# Tuning a minibinder against RlpA

Our starting design is a helical minibinder of 65 residues, modelled against the probable endolytic peptidoglycan transglycosylase RlpA from Candidatus Cloacimonadota.

Target sequence: MDSQHNSEPPERMVASYYGGRFHGRKTASGERFDKNALTCAHRSLPFDTILIVTNPKNGKSVTVRVNDRGPFTRGRDVDLSYAAAKEIDMLRAGVIPVDVVVVEPLTEMPSEITLEDTASDSSITIR

Starting design: QTEFEKKLKKFLRMIKKNEKNYAKSAEFLAKNGLDIDELLKNAKTEEDKEAIRKFAEEHDPAYYQ

Predicted complex (target, then binder):
Amino acid sequence: MDSQHNSEPPERMVASYYGGRFHGRKTASGERFDKNALTCAHRSLPFDTILIVTNPKNGKSVTVRVNDRGPFTRGRDVDLSYAAAKEIDMLRAGVIPVDVVVVEPLTEMPSEITLEDTASDSSITIR
Amino acid sequence: QTEFEKKLKKFLRMIKKNEKNYAKSAEFLAKNGLDIDELLKNAKTEEDKEAIRKFAEEHDPAYYQ
Repeated sequence: MDSQHNSEPPERMVASYYGGRFHGRKTASGERFDKNALTCAHRSLPFDTILIVTNPKNGKSVTVRVNDRGPFTRGRDVDLSYAAAKEIDMLRAGVIPVDVVVVEPLTEMPSEITLEDTASDSSITIR
Repeated sequence: QTEFEKKLKKFLRMIKKNEKNYAKSAEFLAKNGLDIDELLKNAKTEEDKEAIRKFAEEHDPAYYQ
């Protein structure tokens, strides 16, 4: 369906979340895992990809940034930080299906060009 | 299964030698579509299985859930 703007349609994934023993450990991106940051692990999405993760049981959503790799367990697709998992009320369940939207960057990066040039039609962007 | 076995052996070398470099081991699993469960099923010795379990315990949150 026509998601607005640059999002892909939601994809059903299976989510788990980081236990507290991971706090402070280096992630695959080189960042240290912060259980209070809104981040996640994904097998293949580029680091810094933004995901909107929705718990279909309660309709709650959270926005996370990919900063780690994994999960590497069959049947799991994304691992949320503790804070992200808390936001969508999944802590007690531990492992849930979620609907995930990958937020595409909105930049059509005109590379070196355009600090002041907002879009070819800038009057449109301010509305 | 020879291609999978080559990947398994390479992963085992990586985690035994590069235990401090999770990023490289994680990218190898991702690039090759490898799961901990498949690696454990196909590892031939208990020493190899234990190495894989330690990797998973230290680095894969989903392994325990």

The binder's second helix lies against target Ala28, Arg69 and Phe72, and the start of its third hydrogen-bonds to the backbone of target Phe72 and Arg74. Its fourth helix reaches target Arg21 and Arg25, and its tail runs past target Tyr18, Pro71 and Arg76.

Every structure here comes from a model, and every binding effect is predicted from those interfaces rather than measured. Each round mutates the parent sequence, meaning the best design so far.

## 1. Asp35→Glu

Problem: Binder Asp35, in a loop, forms a salt bridge with target Arg43. Where does the Asp35→Glu variant stand relative to the parent sequence?

Solution: About level in predicted binding, so the parent stays. The longer acid pairs with target Arg74 instead, and binder Glu57 loses its backbone hydrogen bond to target Arg21. One arginine partner seems about as good as the other.

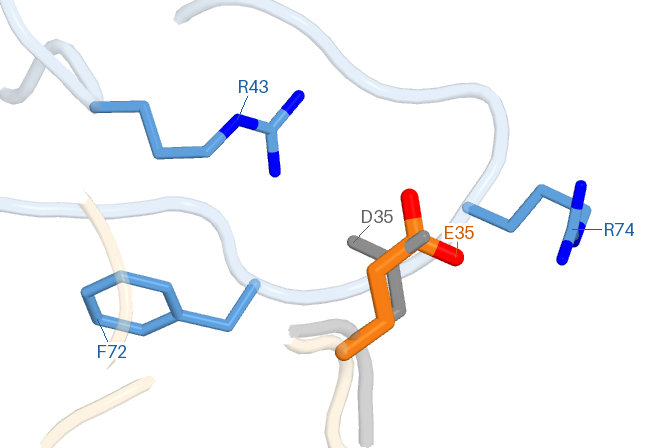
Asp35→Glu beside target Arg43, Phe72 and Arg74, with the old side chain gray, the new one orange and target residues blue. Throughout, dashed lines are the polar contacts of just the one model drawn; only those that persist from model to model count as bonds in the text.

## 2. Tyr64→Phe

Problem: Tyr64, in the binder's tail, only grazes target Arg21. Does Tyr64→Phe gain or lose affinity?

Solution: Neither; predicted affinity is conserved, and the parent stands. Phenylalanine is just as peripheral, suggesting that the hydroxyl contributes little.

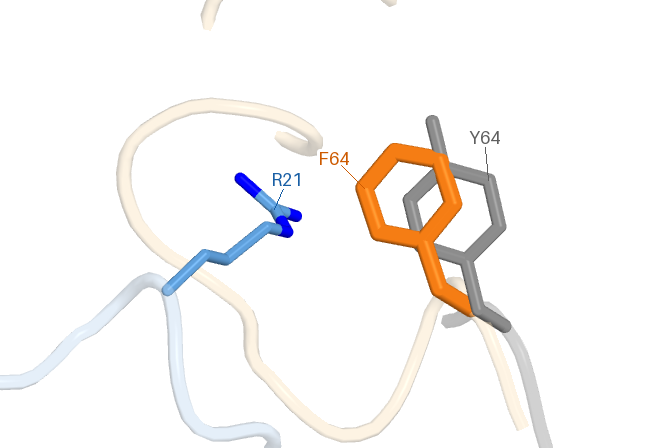
Tyr64→Phe near target Arg21.

## 3. Ala30→Asp

Problem: Ala30, on the binder's second helix, lightly brushes target Arg43, Arg69 and Phe72. Any binding penalty from Ala30→Asp?

Solution: Yes, a large predicted penalty, and the mutation is dropped. The model cannot place this variant reliably. An acid between arginines looks attractive, but there may be too little room beside target Phe72.

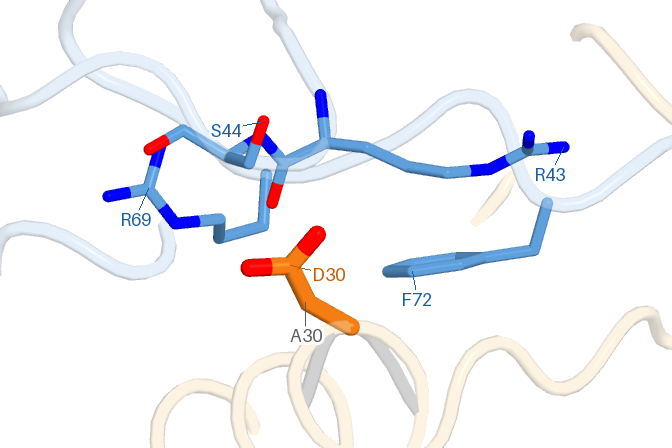
Ala30→Asp overlaid on the parent's pose, with target Arg43, Arg69 and Phe72.

## 4. Ala26→Gly, Ala30→Val and Ala62→Ile

Problem: On the binder's second helix, Ala26 rests against target Arg69 and Phe72, with Ala30 just touching both. In the tail, Ala62 meets target Pro71 and Arg76. What happens to binding with Ala26→Gly, Ala30→Val and Ala62→Ile?

Solution: It likely falls sharply, so we keep the parent. No convincing pose emerges. Glycine can loosen a helix and branched side chains can crowd an interface, but we cannot single out a culprit.

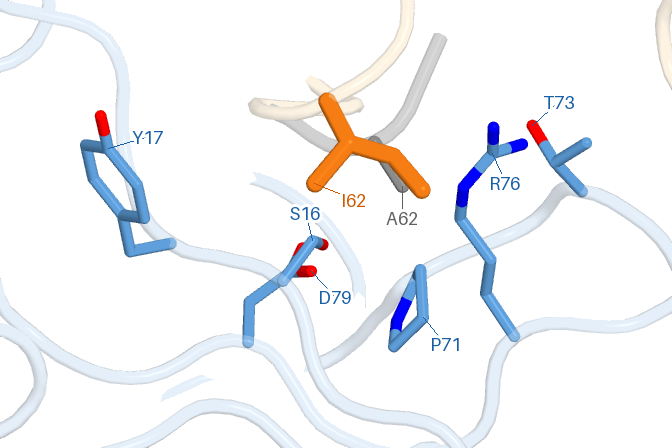
Ala62→Ile among target Pro71, Thr73, Arg76 and Asp79.

## 5. Glu27→Trp, Glu58→Asp and Gln65→Glu

Problem: Binder Glu27, on the second helix, forms a salt bridge with target Arg69. Binder Glu58, on the fourth, hydrogen-bonds through its backbone to target Arg25, while the terminal Gln65 bonds to target Tyr17 and Arg76. Is binding preserved, improved or reduced following Glu27→Trp, Glu58→Asp and Gln65→Glu?

Solution: Reduced, in the prediction, and the set is discarded. The binder's placement becomes uncertain, leaving no contacts to explain why.

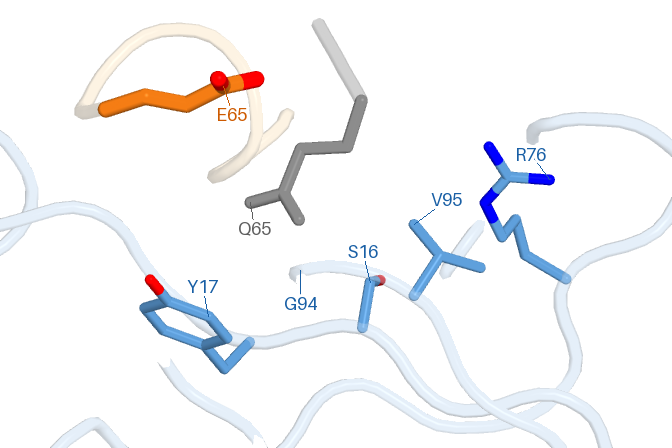
Gln65→Glu overlaid on the parent's pose, near target Tyr17, Arg76 and Val95.

## 6. Asp35→Thr, Ile36→Val and Gln65→Arg

Problem: Binder Asp35 pairs with target Arg43, Ile36 opens the binder's third helix against target Phe72, and binder Gln65 bonds to target Tyr17 and Arg76. Where do Asp35→Thr, Ile36→Val and Gln65→Arg leave the design?

Solution: Level with the parent in predicted binding, so nothing is adopted. Thr35 gives up the salt bridge, and Val36 keeps the backbone bond to target Phe72 without the packing. Arg65 still bonds to target Arg76 and now lies against target Tyr17 and Val95, so gains may offset losses.

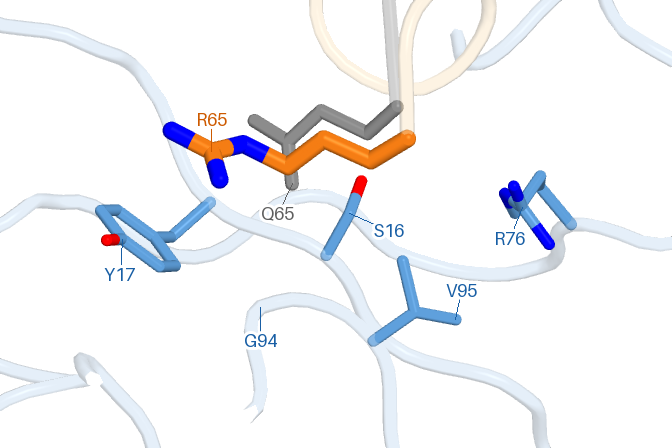
Gln65→Arg beside target Tyr17, Arg76 and Val95.

## 7. Ala26→Trp

Problem: Binder Ala26 nestles against target Arg69 and Phe72. Does Ala26→Trp gain or lose affinity?

Solution: It loses a great deal of predicted affinity and is rejected. The model finds no dependable pose, probably because a large indole cannot fit where a methyl group already meets the target.

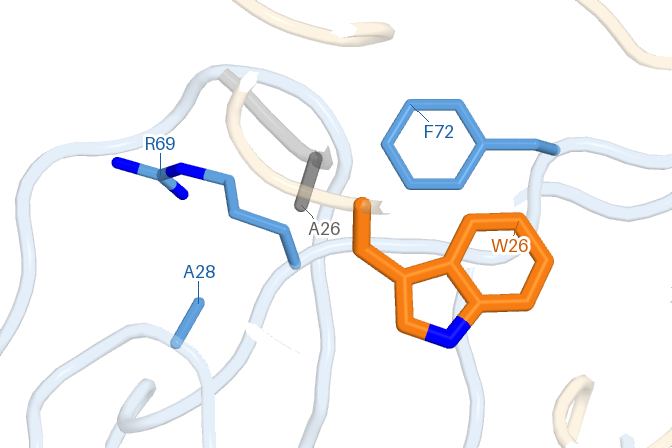
Ala26→Trp with target Ala28, Arg69 and Phe72.

## 8. Leu29→Tyr, Ile36→Met and Pro61→Glu

Problem: Binder Leu29, on the second helix, and Ile36 both contact target Phe72. Pro61, in the binder's tail, sits against target Tyr18, Phe22 and Asp79. Any penalty from Leu29→Tyr, Ile36→Met and Pro61→Glu?

Solution: Yes, a heavy predicted one, and the parent stays. The variant has no trustworthy pose. Disturbed packing around target Phe72 or a new acid near target Asp79 could each be responsible.

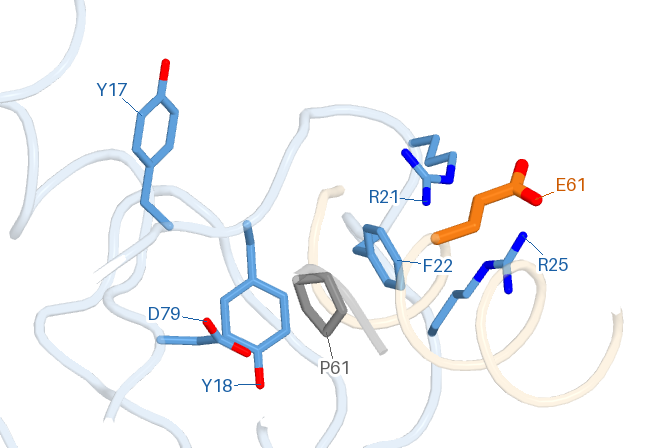
Pro61→Glu overlaid on the parent's pose, near target Tyr18, Phe22 and Asp79.

## 9. Leu29→Glu

Problem: Binder Leu29 gives target Phe72 a hydrophobic partner. What happens to binding with Leu29→Glu alone?

Solution: It likely drops steeply, so leucine stays. The complex is no longer modelled with confidence. A carboxylate is a poor neighbour for the face of a phenyl ring, and leucine's shape may matter too.

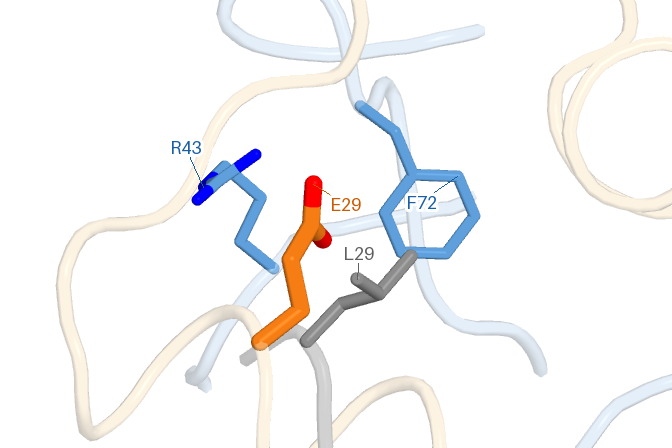
Leu29→Glu near target Arg43 and Phe72.

## 10. Leu34→Ile

Problem: Leu34, in a binder loop, has only glancing contact with target Phe72. Is binding preserved, improved or reduced following Leu34→Ile?

Solution: Preserved, according to the model, and the parent is retained. Isoleucine is equally marginal, and binder Glu57 again loses its bond to target Arg21, apparently at little cost.

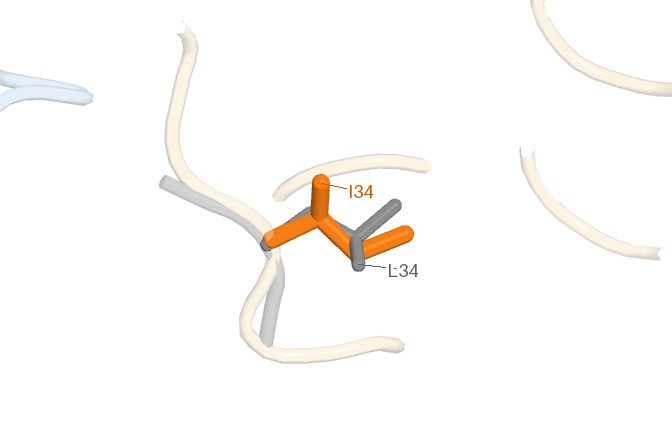
Leu34→Ile, with no target residue close enough to draw.

## 11. Ala30→Leu

Problem: Binder Ala30 sits just within reach of target Arg43, Arg69 and Phe72. Where does Ala30→Leu stand relative to the parent sequence?

Solution: Behind it in predicted binding, with no settled pose, so alanine remains. Charged and hydrophobic replacements have now both fared poorly here, which points to limited space.

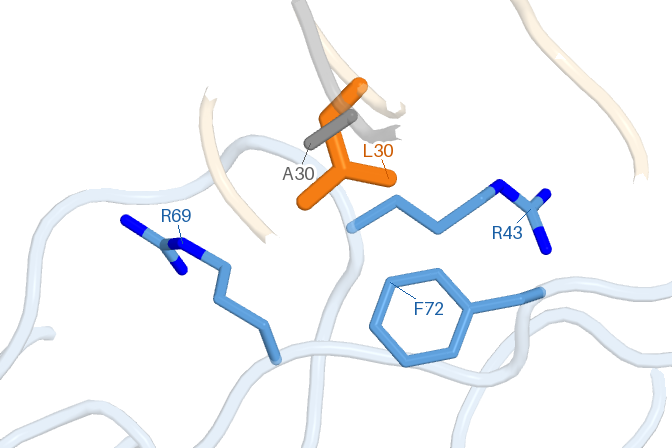
Ala30→Leu with target Arg43, Arg69 and Phe72.

## 12. Asp35→Tyr

Problem: Binder Asp35 still makes its salt bridge with target Arg43. Does Asp35→Tyr gain or lose affinity?

Solution: It gains predicted affinity and becomes the parent sequence. The ring spreads across target Arg43, Phe72, Thr73 and Arg74. Binder Asp60 and Tyr63 gain hydrogen bonds to target Thr73, while binder Ala62 slips off target Pro71. Aromatic rings pack well against arginine, and this broad contact probably offers more than either acid or threonine did.

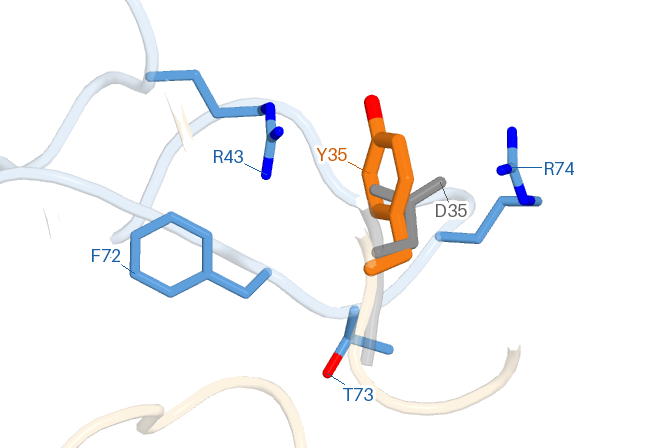
Asp35→Tyr among target Arg43, Phe72, Thr73 and Arg74.

## 13. His59→Tyr

Problem: His59, on the binder's fourth helix, skims target Phe22 and Arg25. Any binding penalty from His59→Tyr?

Solution: None; it's a large predicted bonus, and we carry it forward. Tyr59 hydrogen-bonds to target Asp68 and the backbone of target Ala28, and packs against target Asp68 and Phe72. Binder Ala30 settles onto target Arg69 and Phe72, while binder Tyr22 loses its hold on target Thr27, Ala28 and Arg69. Tyrosine's length and hydroxyl seem to reach partners that histidine misses.

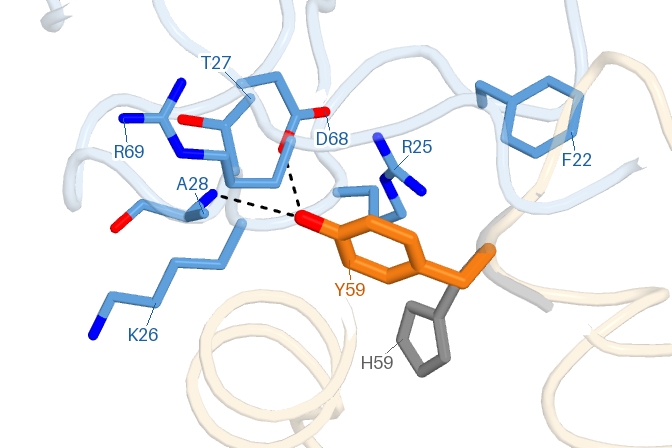
His59→Tyr with target Phe22, Arg25, Ala28 and Asp68.

## 14. Glu27→Asp

Problem: In the current parent, binder Glu27 only brushes target Ala28, Phe47 and Arg69. What happens to binding with Glu27→Asp?

Solution: It likely stays put, and so does the parent. Asp27 restores a salt bridge to target Arg69, but the pairing appears to add little, perhaps because water competes for both charges.

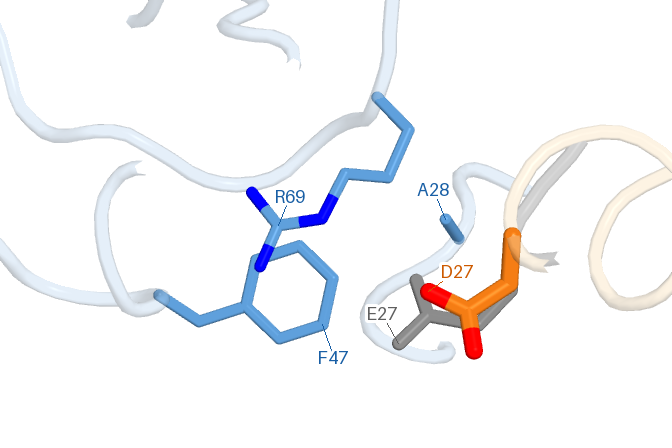
Glu27→Asp near target Ala28, Phe47 and Arg69.

## 15. Leu29→Phe, Tyr35→Ala and Ala62→Leu

Problem: Binder Leu29 touches target Phe72, and binder Ala62 touches target Arg76. Binder Tyr35 covers target Phe72 to Arg74 and now hydrogen-bonds to target Arg43. Is binding preserved, improved or reduced following Leu29→Phe, Tyr35→Ala and Ala62→Leu?

Solution: Greatly reduced, the model predicts, and none is kept. No reliable pose remains. Removing the tyrosine ring plausibly hurts, but so might either larger side chain.

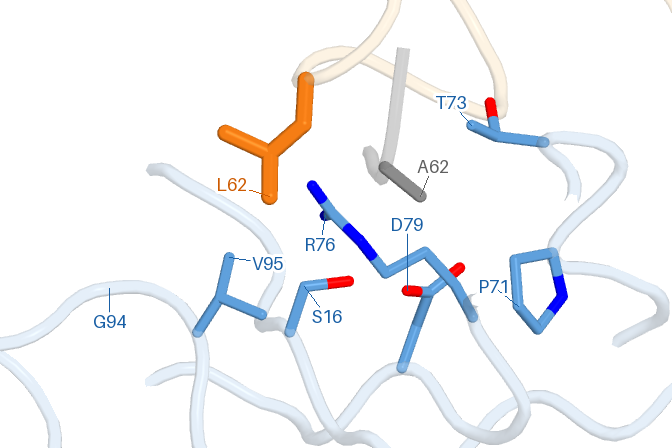
Ala62→Leu overlaid on the parent's pose, near target Pro71, Thr73 and Arg76.

## 16. Tyr59→Asn

Problem: Binder Tyr59 links target Ala28, Asp68 and Phe72. Where does Tyr59→Asn stand relative to the parent sequence?

Solution: Far behind in predicted binding, so tyrosine stays. Like histidine, Asn59 merely grazes target Phe22 and Arg25. Binder Tyr22 regains its old contacts, and binder Ala30 loses its packing. The reversal suggests that polarity is of little use here without reach.

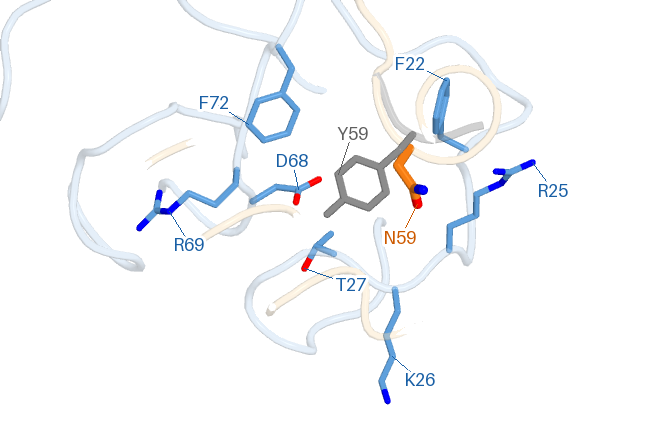
Tyr59→Asn with target Phe22, Arg25, Asp68 and Phe72.

## 17. Asn21→Asp, Ala23→Ser and Glu27→Ile

Problem: Binder Asn21, in a loop, has no steady target partner. On the second helix, Ala23 skims target Lys26, Thr27 and Ala28, and Glu27 skims target Ala28, Phe47 and Arg69. Do Asn21→Asp, Ala23→Ser and Glu27→Ile gain or lose affinity?

Solution: Together they gain predicted affinity, giving a new parent sequence. Asp21 forms a salt bridge with target Lys26, Ile27 packs against target Ala28, and Ser23 stays peripheral. Either new contact could help, but their shares cannot be separated.

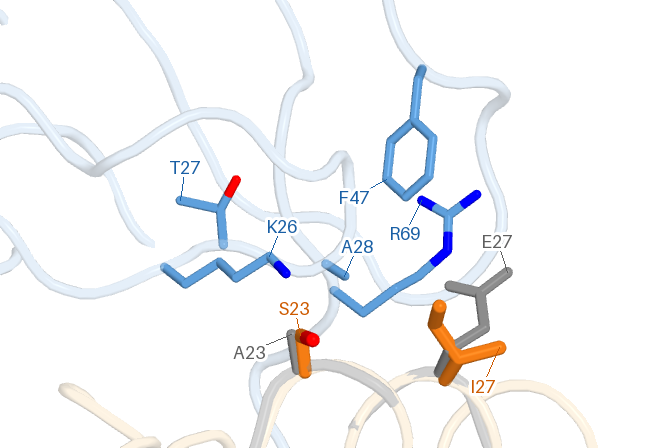
Ala23→Ser and Glu27→Ile beside target Lys26, Thr27, Ala28 and Arg69.

## 18. Tyr63→Lys

Problem: Tyr63, in the binder's tail, hydrogen-bonds through its backbone to target Thr73. Any binding penalty from Tyr63→Lys?

Solution: Yes, a predicted penalty, and the parent stands. Lys63 makes no lasting contact. Binder Tyr59 loses its bond to target Ala28, and binder Asp60 loses its packing on target Pro71 and its bond to target Phe72. The ring may steady the tail, or lysine may be unwelcome near so many target arginines.

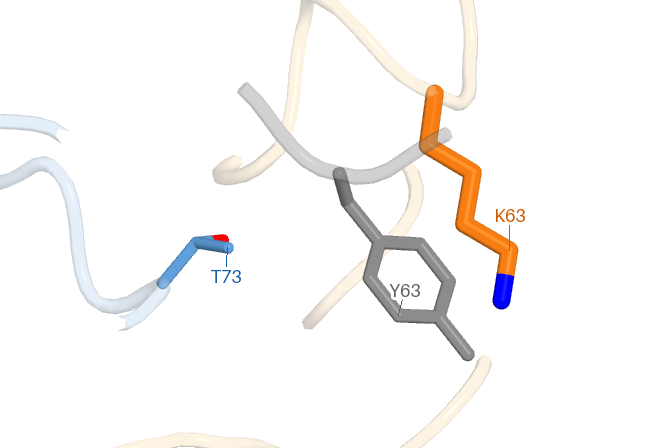
Tyr63→Lys near target Thr73.

## What this target wants

The best design comes from round 17 and carries Asn21→Asp, Ala23→Ser, Glu27→Ile, Asp35→Tyr and His59→Tyr. It is predicted to bind far better than the start, with a confidently modelled interface.

Final design: QTEFEKKLKKFLRMIKKNEKDYSKSAIFLAKNGLYIDELLKNAKTEEDKEAIRKFAEEYDPAYYQ

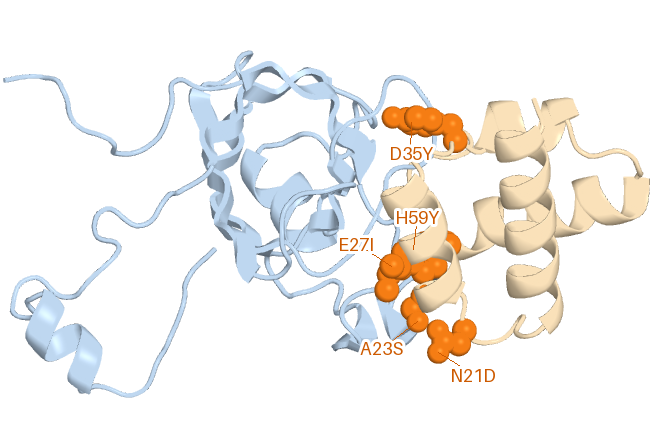
The final complex, with the target pale blue, the binder pale orange and side chains that differ from the start as orange spheres.

The predictions favor a close fit around target Phe72, supplied by binder Ala26, Leu29, Ala30, Ile36 and Phe55. They also favor tyrosine at binder position 59, reaching target Ala28 and Asp68, and at position 35, lying against target Arg43 and Arg74.

In the binder's tail, Asp60 and Pro61 carry contacts but were never changed alone, and position 63 prefers tyrosine to lysine. At the edge, the models favor binder Asp21, Ser23 and Ile27 as a set.

They disfavor bulk at binder positions 26 and 30, an acid at 29 or 30, and a short side chain at 59. Although this surface is rich in arginine, swapping one acid for another brings no predicted gain; the clearest gains come from tyrosines that touch several target residues at once.